Scientist: This site on a cyanobacterial cytochrome P450 mixes greasy and charged side chains on its strands, beside a loop with exposed backbone. How does a nanobody cover the greasy parts while satisfying the polar ones?

The target sequence is MFQDPTQGAIAPTHSPAPLPEHNYEYGRHMLFGTLSFVQITIKLLHKLNYAEPNDWSRPLPTGQPNEVMAILTKKVRID

The starting nanobody, numbered sequentially along its chain, is QVQLQESGGGLVQPGGSLRLSCAASGSVSRNNIMGWYRQTPGNQRELVATIFFNGRIYYADSLKGRFTISRENAENTVYLQMNSLKPEDTAIYYCKYIKFGGGRDYYDYWGQGTQVTVSS

This is the structural model for those sequences.
Amino acid sequence: MFQDPTQGAIAPTHSPAPLPEHNYEYGRHMLFGTLSFVQITIKLLHKLNYAEPNDWSRPLPTGQPNEVMAILTKKVRID
Amino acid sequence: QVQLQESGGGLVQPGGSLRLSCAASGSVSRNNIMGWYRQTPGNQRELVATIFFNGRIYYADSLKGRFTISRENAENTVYLQMNSLKPEDTAIYYCKYIKFGGGRDYYDYWGQGTQVTVSS
């Protein structure tokens, strides 16, 4: 279950501690593809207000030719 | 910080087998990639195998069928089973751990290496 309470914007002030007033769940997206595919998909998800580009990890080569991956960890509010 | 402890290297005859182990400790996380690289003198480290936290595995093409990477459930330990060893497999084998920070950055951690020597 994914939630973005600020339309994909993540407040820059909370890198370490959870905010305890609401119930949250965490999930992970792994995005595999060519570098171009991964970059275009991240841009599309930004246009859809799903996630900021900088919330994704830098592309990491997977070990397969012409393949990278990026990971997005999302915190979603469930209540 | 993540600490890596490799073991299982040594001297083996051609055609033999070895099993390498790498245990990760310290500030480990479930969101990780672990793997094995090897290095011969004068060359860069080359990928042998990787395993992702979701179970996805990659092998270097030249090593498929001879080497198998696996992960211990509930532990941050990976193994490399090396069969049908050849003299060209002689190298220092390094464990690698990649930790994702939750944003753009990820961090690489390397073991100190374990020597594998395939010689009669």
């Amino acid at each position: 279950m994914f939630q973005d309470p600020t339309q994909g914007a993540i407040a820059p002030t909370h890198s370490p501690a959870p905010l305890p007033e609401h119930n949250y769940e965490y999930g992970r997206h792994m995005l595999f593809g060519t570098l171009s595919f991964v970059q275009i998909t991240i841009k599309l998800l930004h246009k859809l207000n799903y996630a900021e580009p900088n919330d994704w990890s830098r592309p990491l080569p997977t070990g397969q030719p012409n393949e990278v991956m990026a990971i997005l960890t999302k915190k979603v509010r469930i209540d | 910080q993540v600490q890596l402890q490799e073991s299982g290297g040594g001297l083996v005859q051609p055609g033999g087998s070895l099993r390498l182990s790498c245990a990760a400790s310290g500030s480990v996380s479930r969101n990780n990639i672990m793997g094995w690289y090897r290095q011969t003198p004068g060359n860069q480290r080359e990928l042998v195998a990787t395993i992702f936290f979701n179970g996805r595995i990659y092998y270097a093409d030249s090593l498929k069928g001879r080497f198998t990477i696996s992960r211990e459930n509930a532990e941050n330990t990976v193994y490399l089973q090396m069969n049908s060893l050849k003299p060209e497999d002689t190298a220092i084998y390094y464990c690698k751990y990649i930790k994702f920070g939750g944003g753009r950055d990820y961090y690489d951690y390397w073991g100190q290496g374990t020597q594998v020597t395939v010689s009669s």

Colleague: Every structure and binding outcome here is a computed prediction, with nothing measured in an assay. Initially, the binder's CDR1 and CDR2 loops cover target strand residues including R28, M30 and F32, while CDR3 follows the target's loop from S57 to L60.

Scientist: Sort the binder's CDR3 mutant F100D+D105Q into a bin: stronger, weaker or unchanged.

Colleague: Predicted far weaker, with no reliable pose. F100 lies against target S57, M69 and I71, and D105 forms a salt bridge with target R58. The mutant puts charge into a greasy patch and neutralizes that bridge's acid, and either could hurt.

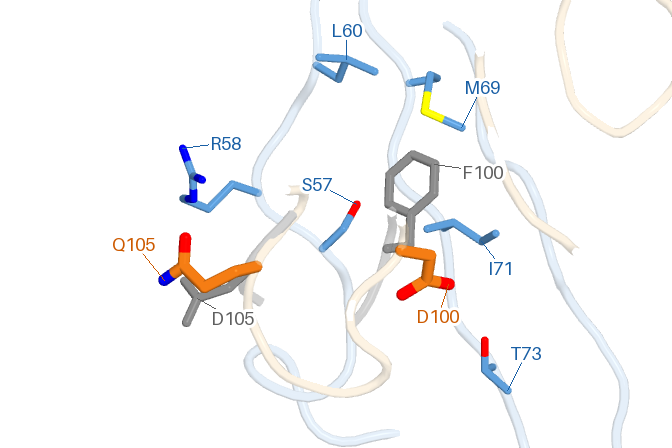
F100D+D105Q overlaid on the earlier pose near target R58, M69 and I71, with old side chains gray, new ones orange and target residues blue. These views use one predicted model apiece and draw its polar contacts as dashes; the text follows the consensus of the predictions, so the two can differ.

Scientist: Should F52P+G103P bind worse than the best design so far?

Colleague: Yes, far worse in the prediction, which finds no dependable pose. In CDR2, F52 covers target M30, F32, T62 and M69, while G103 in CDR3 hydrogen-bonds backbone to backbone with target S57. Proline offers neither a broad ring nor a backbone NH, so both changes are suspect.

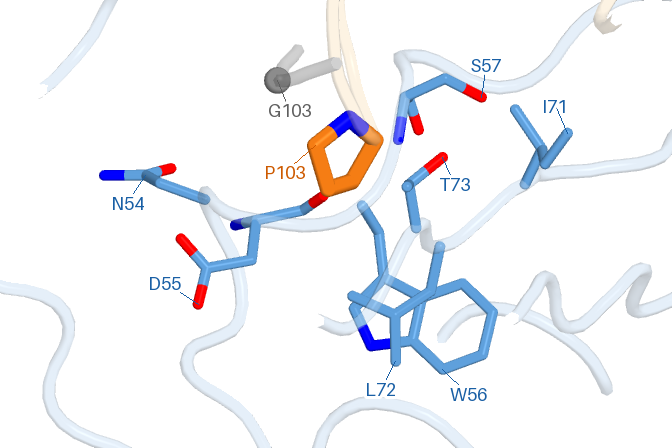
G103P overlaid on the earlier pose near target W56 and S57.

Scientist: Briefly, what is the expected effect of I33V+I98V?

Colleague: It is expected to enhance binding, and becomes the best design so far. In CDR1, I33 only grazes target L60, whereas V33 rests against it. Position 98 in CDR3 keeps touching L60. Perhaps the smaller side chains let that leucine settle closer.

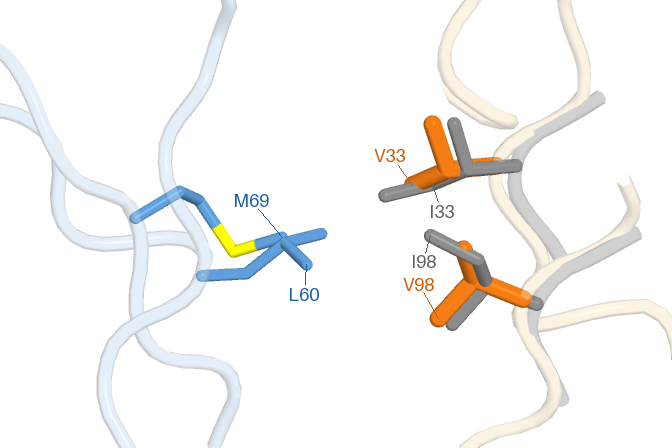
I33V+I98V beside target L60 and M69.

Scientist: Does D105N+Y106W lose affinity?

Colleague: Yes, predicted affinity falls. N105 gives up the salt bridge to target R58. Its CDR3 neighbour W106 still lies along target R58, P59 and L60, but lacks the tyrosine's hydrogen bond to the P59 backbone. Either loss could be responsible.

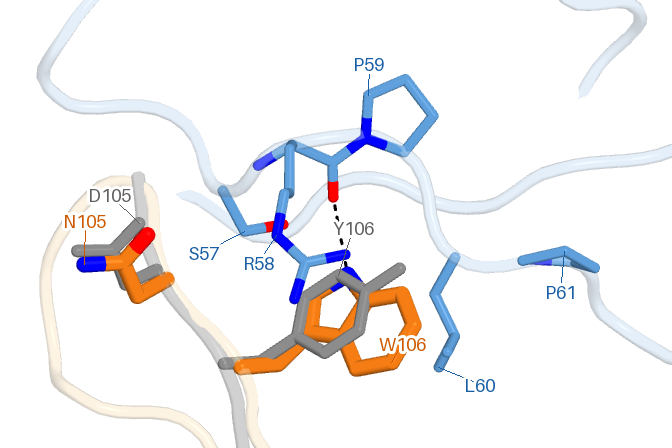
D105N+Y106W beside target R58, P59 and L60.

Scientist: Is Y58V+G102R likely to make the binder stickier?

Colleague: Yes, it is predicted to be stickier, and both mutations carry forward. Binder Y58 in CDR2 by now rests only on target Q64, while valine meets G63 too. In CDR3, G102 scarcely reaches target D55, but arginine lies against target Y26 and hydrogen-bonds to it. These gains apparently outweigh binder V98 losing touch with target L60.

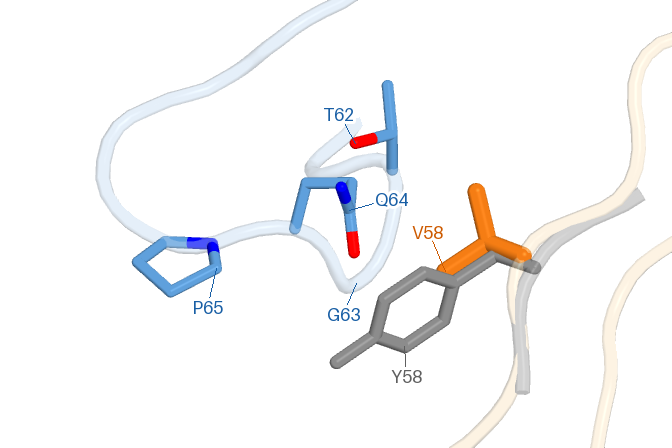
Y58V beside target G63 and Q64.

Scientist: Is the binder improved by N54F+R102P?

Colleague: It appears not; predicted binding worsens. In CDR2, F54 extends the asparagine's contact with target M30 to F32 and M69, but binder F52 loses M30 and F32, suggesting that the rings compete. P102 also gives up target Y26.

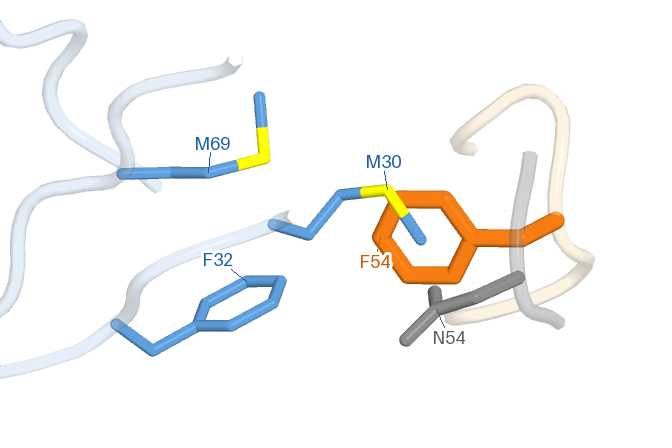
Binder N54F beside target M30, F32 and M69.

Scientist: Where does F52N+Y106F fall: stronger, weaker or unchanged?

Colleague: Far weaker in the model, with no trustworthy pose. Asparagine is a small, polar substitute for the ring covering target M30, F32 and M69. F106 lacks the hydroxyl that probably bonds to the target's P59 backbone. Their costs cannot be separated.

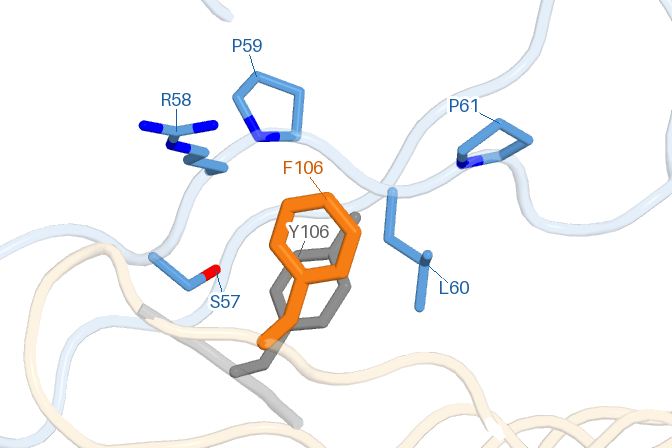
Y106F beside target R58, P59 and L60.

Scientist: Should V58A+F100I bind worse than the best design so far?

Colleague: Yes, it should bind far worse, and the pose is uncertain. Alanine offers less surface to target G63 and Q64. Isoleucine is greasy, but may not span target S57, M69 and I71 as the flat F100 ring does.

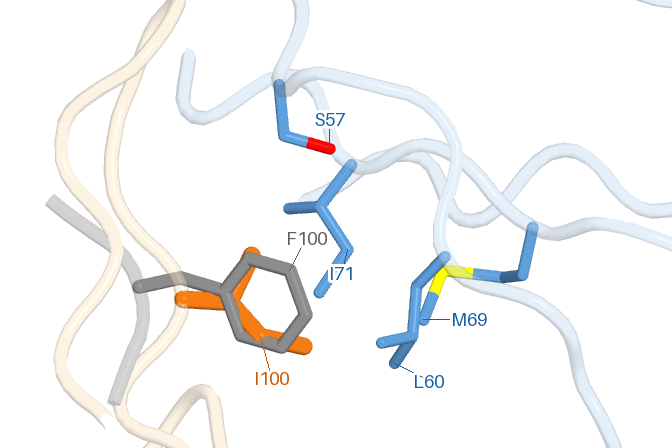
F100I overlaid on the earlier pose near target S57, M69 and I71.

Scientist: What effect is expected from R56N+V58F?

Colleague: It is expected to diminish binding sharply. R56 in CDR2 lies on target F32 and forms a salt bridge with target E67, whereas asparagine loses the bridge and hardly reaches F32. Binder F58 trades target G63 for F32 and T62, and contacts appear elsewhere, but these apparently cannot compensate.

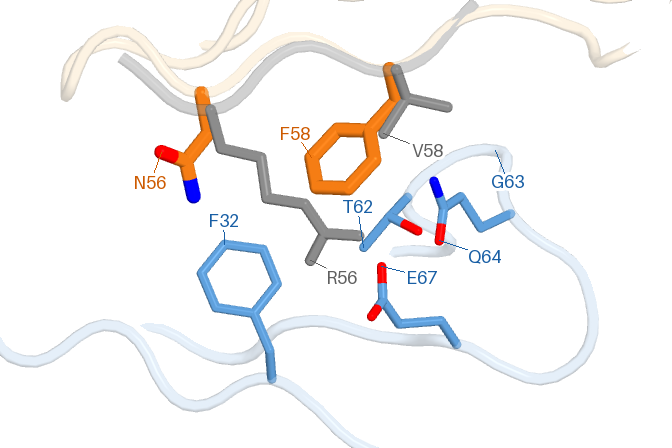
R56N+V58F beside target F32, Q64 and E67.

Scientist: Does N31E+F53D lose affinity?

Colleague: No, predicted affinity is roughly preserved, though the mutant is not kept. In CDR1, E31 loses the asparagine's hydrogen bond to target R28 but still touches it and adds I71. In CDR2, D53 replaces ring contact with R28 by a salt bridge. The exchanges may cancel.

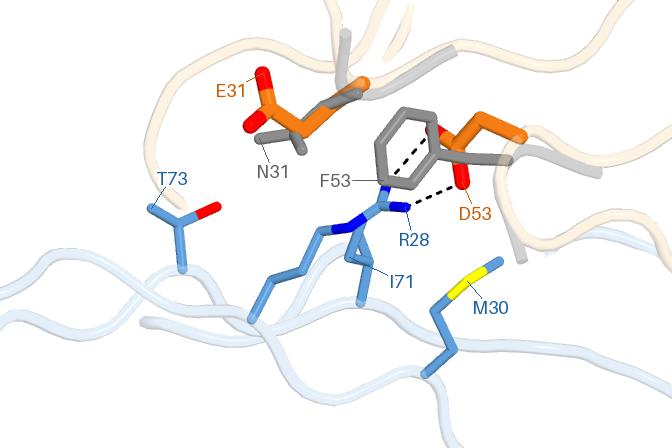
N31E+F53D beside target R28 and I71.

Scientist: Is D105Y+Y106W likely to be stickier?

Colleague: No, likely less sticky. Y105 makes little contact with target R58, and W106 lets go of target P59. As in the earlier W106 mutant, the salt bridge and the P59 hydrogen bond vanish together, so neither can be blamed alone.

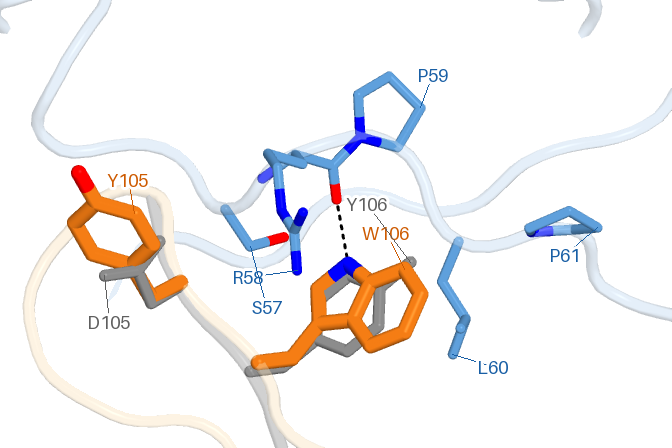
D105Y+Y106W beside target R58, P59 and L60.

Scientist: Is the binder improved by R104L+Y106R?

Colleague: It appears not; modelled binding worsens greatly. Like the arginine it replaces in CDR3, L104 touches target N54 and R58, with altered backbone bonding. R106 still bonds to the target's loop backbone, but brings positive charge close to target R58. Repulsion is a plausible cause.

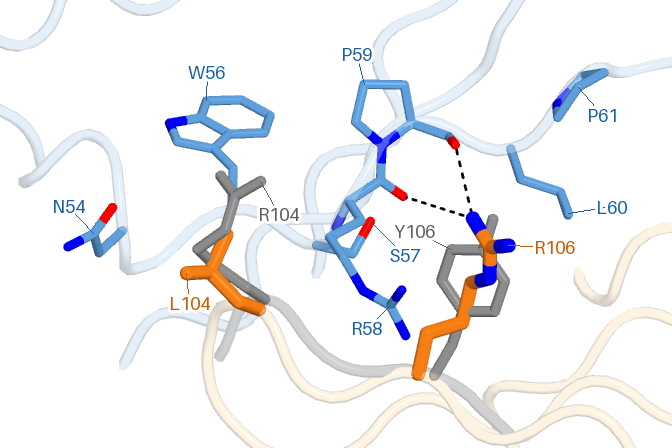
R104L+Y106R beside target N54, R58 and P59.

Scientist: Which bin takes the binder's N54E+R104W: stronger, weaker or unchanged?

Colleague: Predicted weaker. E54 still touches target M30. W104 shifts its side-chain contact from target N54 to S57, stays on R58, and extends backbone bonding to target N54 and W56. These contacts don't explain the decline.

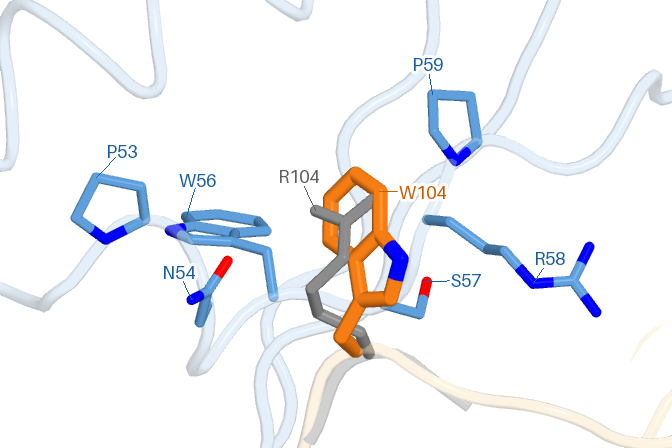
R104W beside target N54, W56, S57 and R58.

Scientist: Should R102Y+Y106K bind worse than the best design so far?

Colleague: Yes, far worse by prediction, with no convincing pose. The mutant replaces the arginine that bonds to target Y26 and the ring lying along target R58 to L60. Lysine might also repel R58.

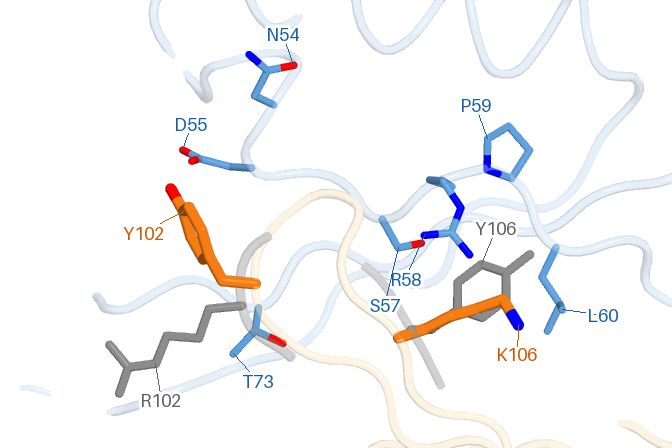
R102Y+Y106K overlaid on the earlier pose near target D55, R58 and L60.

Scientist: In short, what should N31E+F100V do to binding?

Colleague: It is expected to diminish it greatly, leaving the pose unresolved. N31E gives up the amide that bonds to target R28, but is tolerated alongside F53D. Suspicion therefore falls on valine, probably too small to cover target M69 and I71.

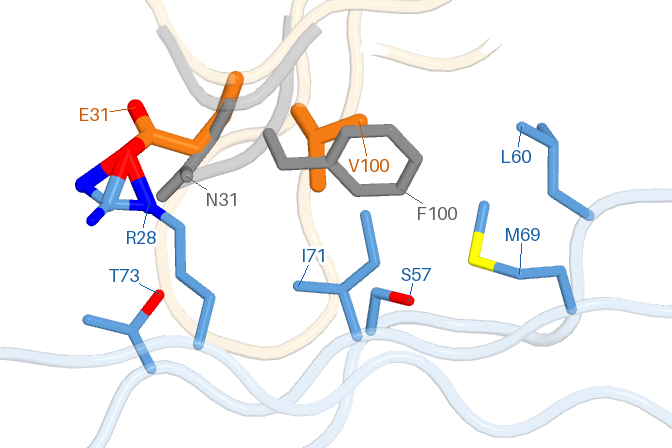
N31E+F100V near target R28, M69 and I71.

Scientist: Does F53I+R102L lose affinity?

Colleague: No, it gains predicted affinity and becomes the best design so far. I53 touches target M30 as well as R28, the ring's only partner by this stage. L102 leaves target Y26 for T73, so the Y26 hydrogen bond seems dispensable. Binder R30 adds a backbone hydrogen bond to target R28, and F100 reaches target L60. A closer overall fit may explain the gain.

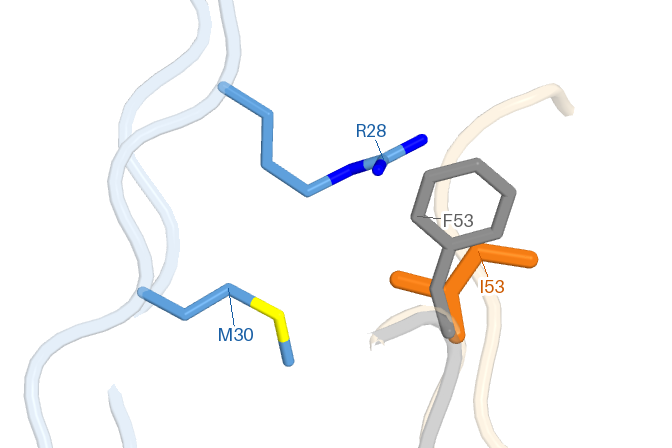
F53I beside target R28 and M30.

Scientist: Is V58N+Y106Q likely to make it stickier?

Colleague: No, likely far less sticky. Binder N58 gives up target G63 while adding hydrogen bonds to Q64 and the T62 backbone. Q106 abandons target P59 and L60. Target R58 also loses its salt bridge with D105 and its backbone bond with R104, whose positive charge now lies close by. The ring at 106 may help organize this stretch.

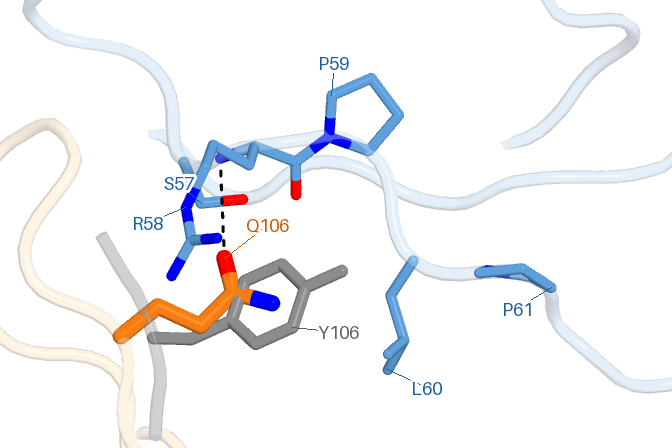
Y106Q beside target R58, P59 and L60.

Scientist: Is the binder improved by R56Y+R104K?

Colleague: It appears not; predicted binding barely changes, and neither mutation is kept. Y56 stays on target F32 and replaces the salt bridge to E67 with a hydrogen bond. K104 loses side-chain contact with target N54 and R58 but keeps the backbone bonds, which may be what matters there.

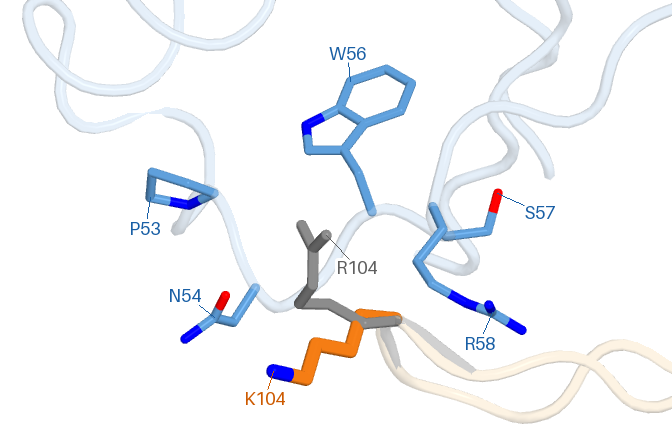
R104K beside target N54 and R58.

Scientist: Sort R56L+F100I: stronger, weaker or unchanged?

Colleague: Predicted far weaker, without a credible pose. Leucine cannot hydrogen-bond to target E67, and isoleucine again replaces the ring spanning target S57, L60, M69 and I71. Both could contribute.

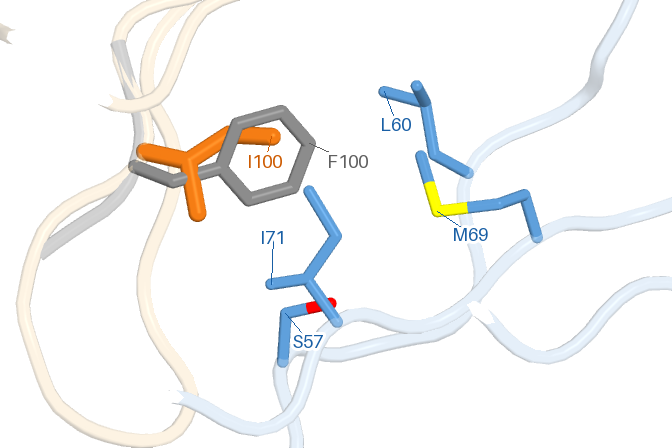
F100I near target S57, L60, M69 and I71.

Scientist: Which design comes out best overall?

Colleague: The one carrying I33V+F53I+Y58V+I98V+G102L relative to the start. It is predicted to bind far better, with a confidently modelled interface.

Its sequence is QVQLQESGGGLVQPGGSLRLSCAASGSVSRNNVMGWYRQTPGNQRELVATIFINGRIVYADSLKGRFTISRENAENTVYLQMNSLKPEDTAIYYCKYVKFGLGRDYYDYWGQGTQVTVSS

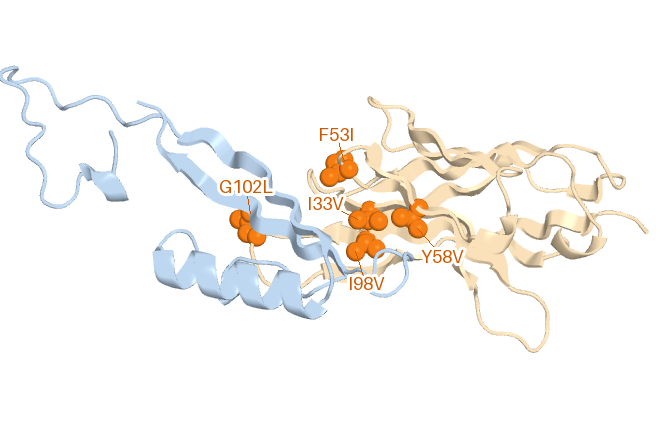
The final complex, with the target pale blue, the binder pale orange and the side chains that differ from the start as orange spheres.

Scientist: What does this target want from a binder?

Colleague: The mutations all come in pairs, so single-position lessons are inferences. The predictions favor three aromatic anchors in the binder: F52 over target M30, F32 and M69; F100 over target L60, M69 and I71; and Y106 along target R58 to L60, hydrogen-bonding to the P59 backbone.

They also favor an acid at binder 105 for target R58, backbone pairing from 104 to the target's loop, and a long hydrogen-bond donor at 56, arginine or tyrosine, that covers target F32 and reaches E67. Around these, moderate aliphatic side chains fare well: valine at 33, 58 and 98, isoleucine at 53 and leucine at 102.

The predictions argue against replacing the anchor rings, even with other greasy residues, against positive charge at 106, and against a bulky residue at binder 54 that competes with F52.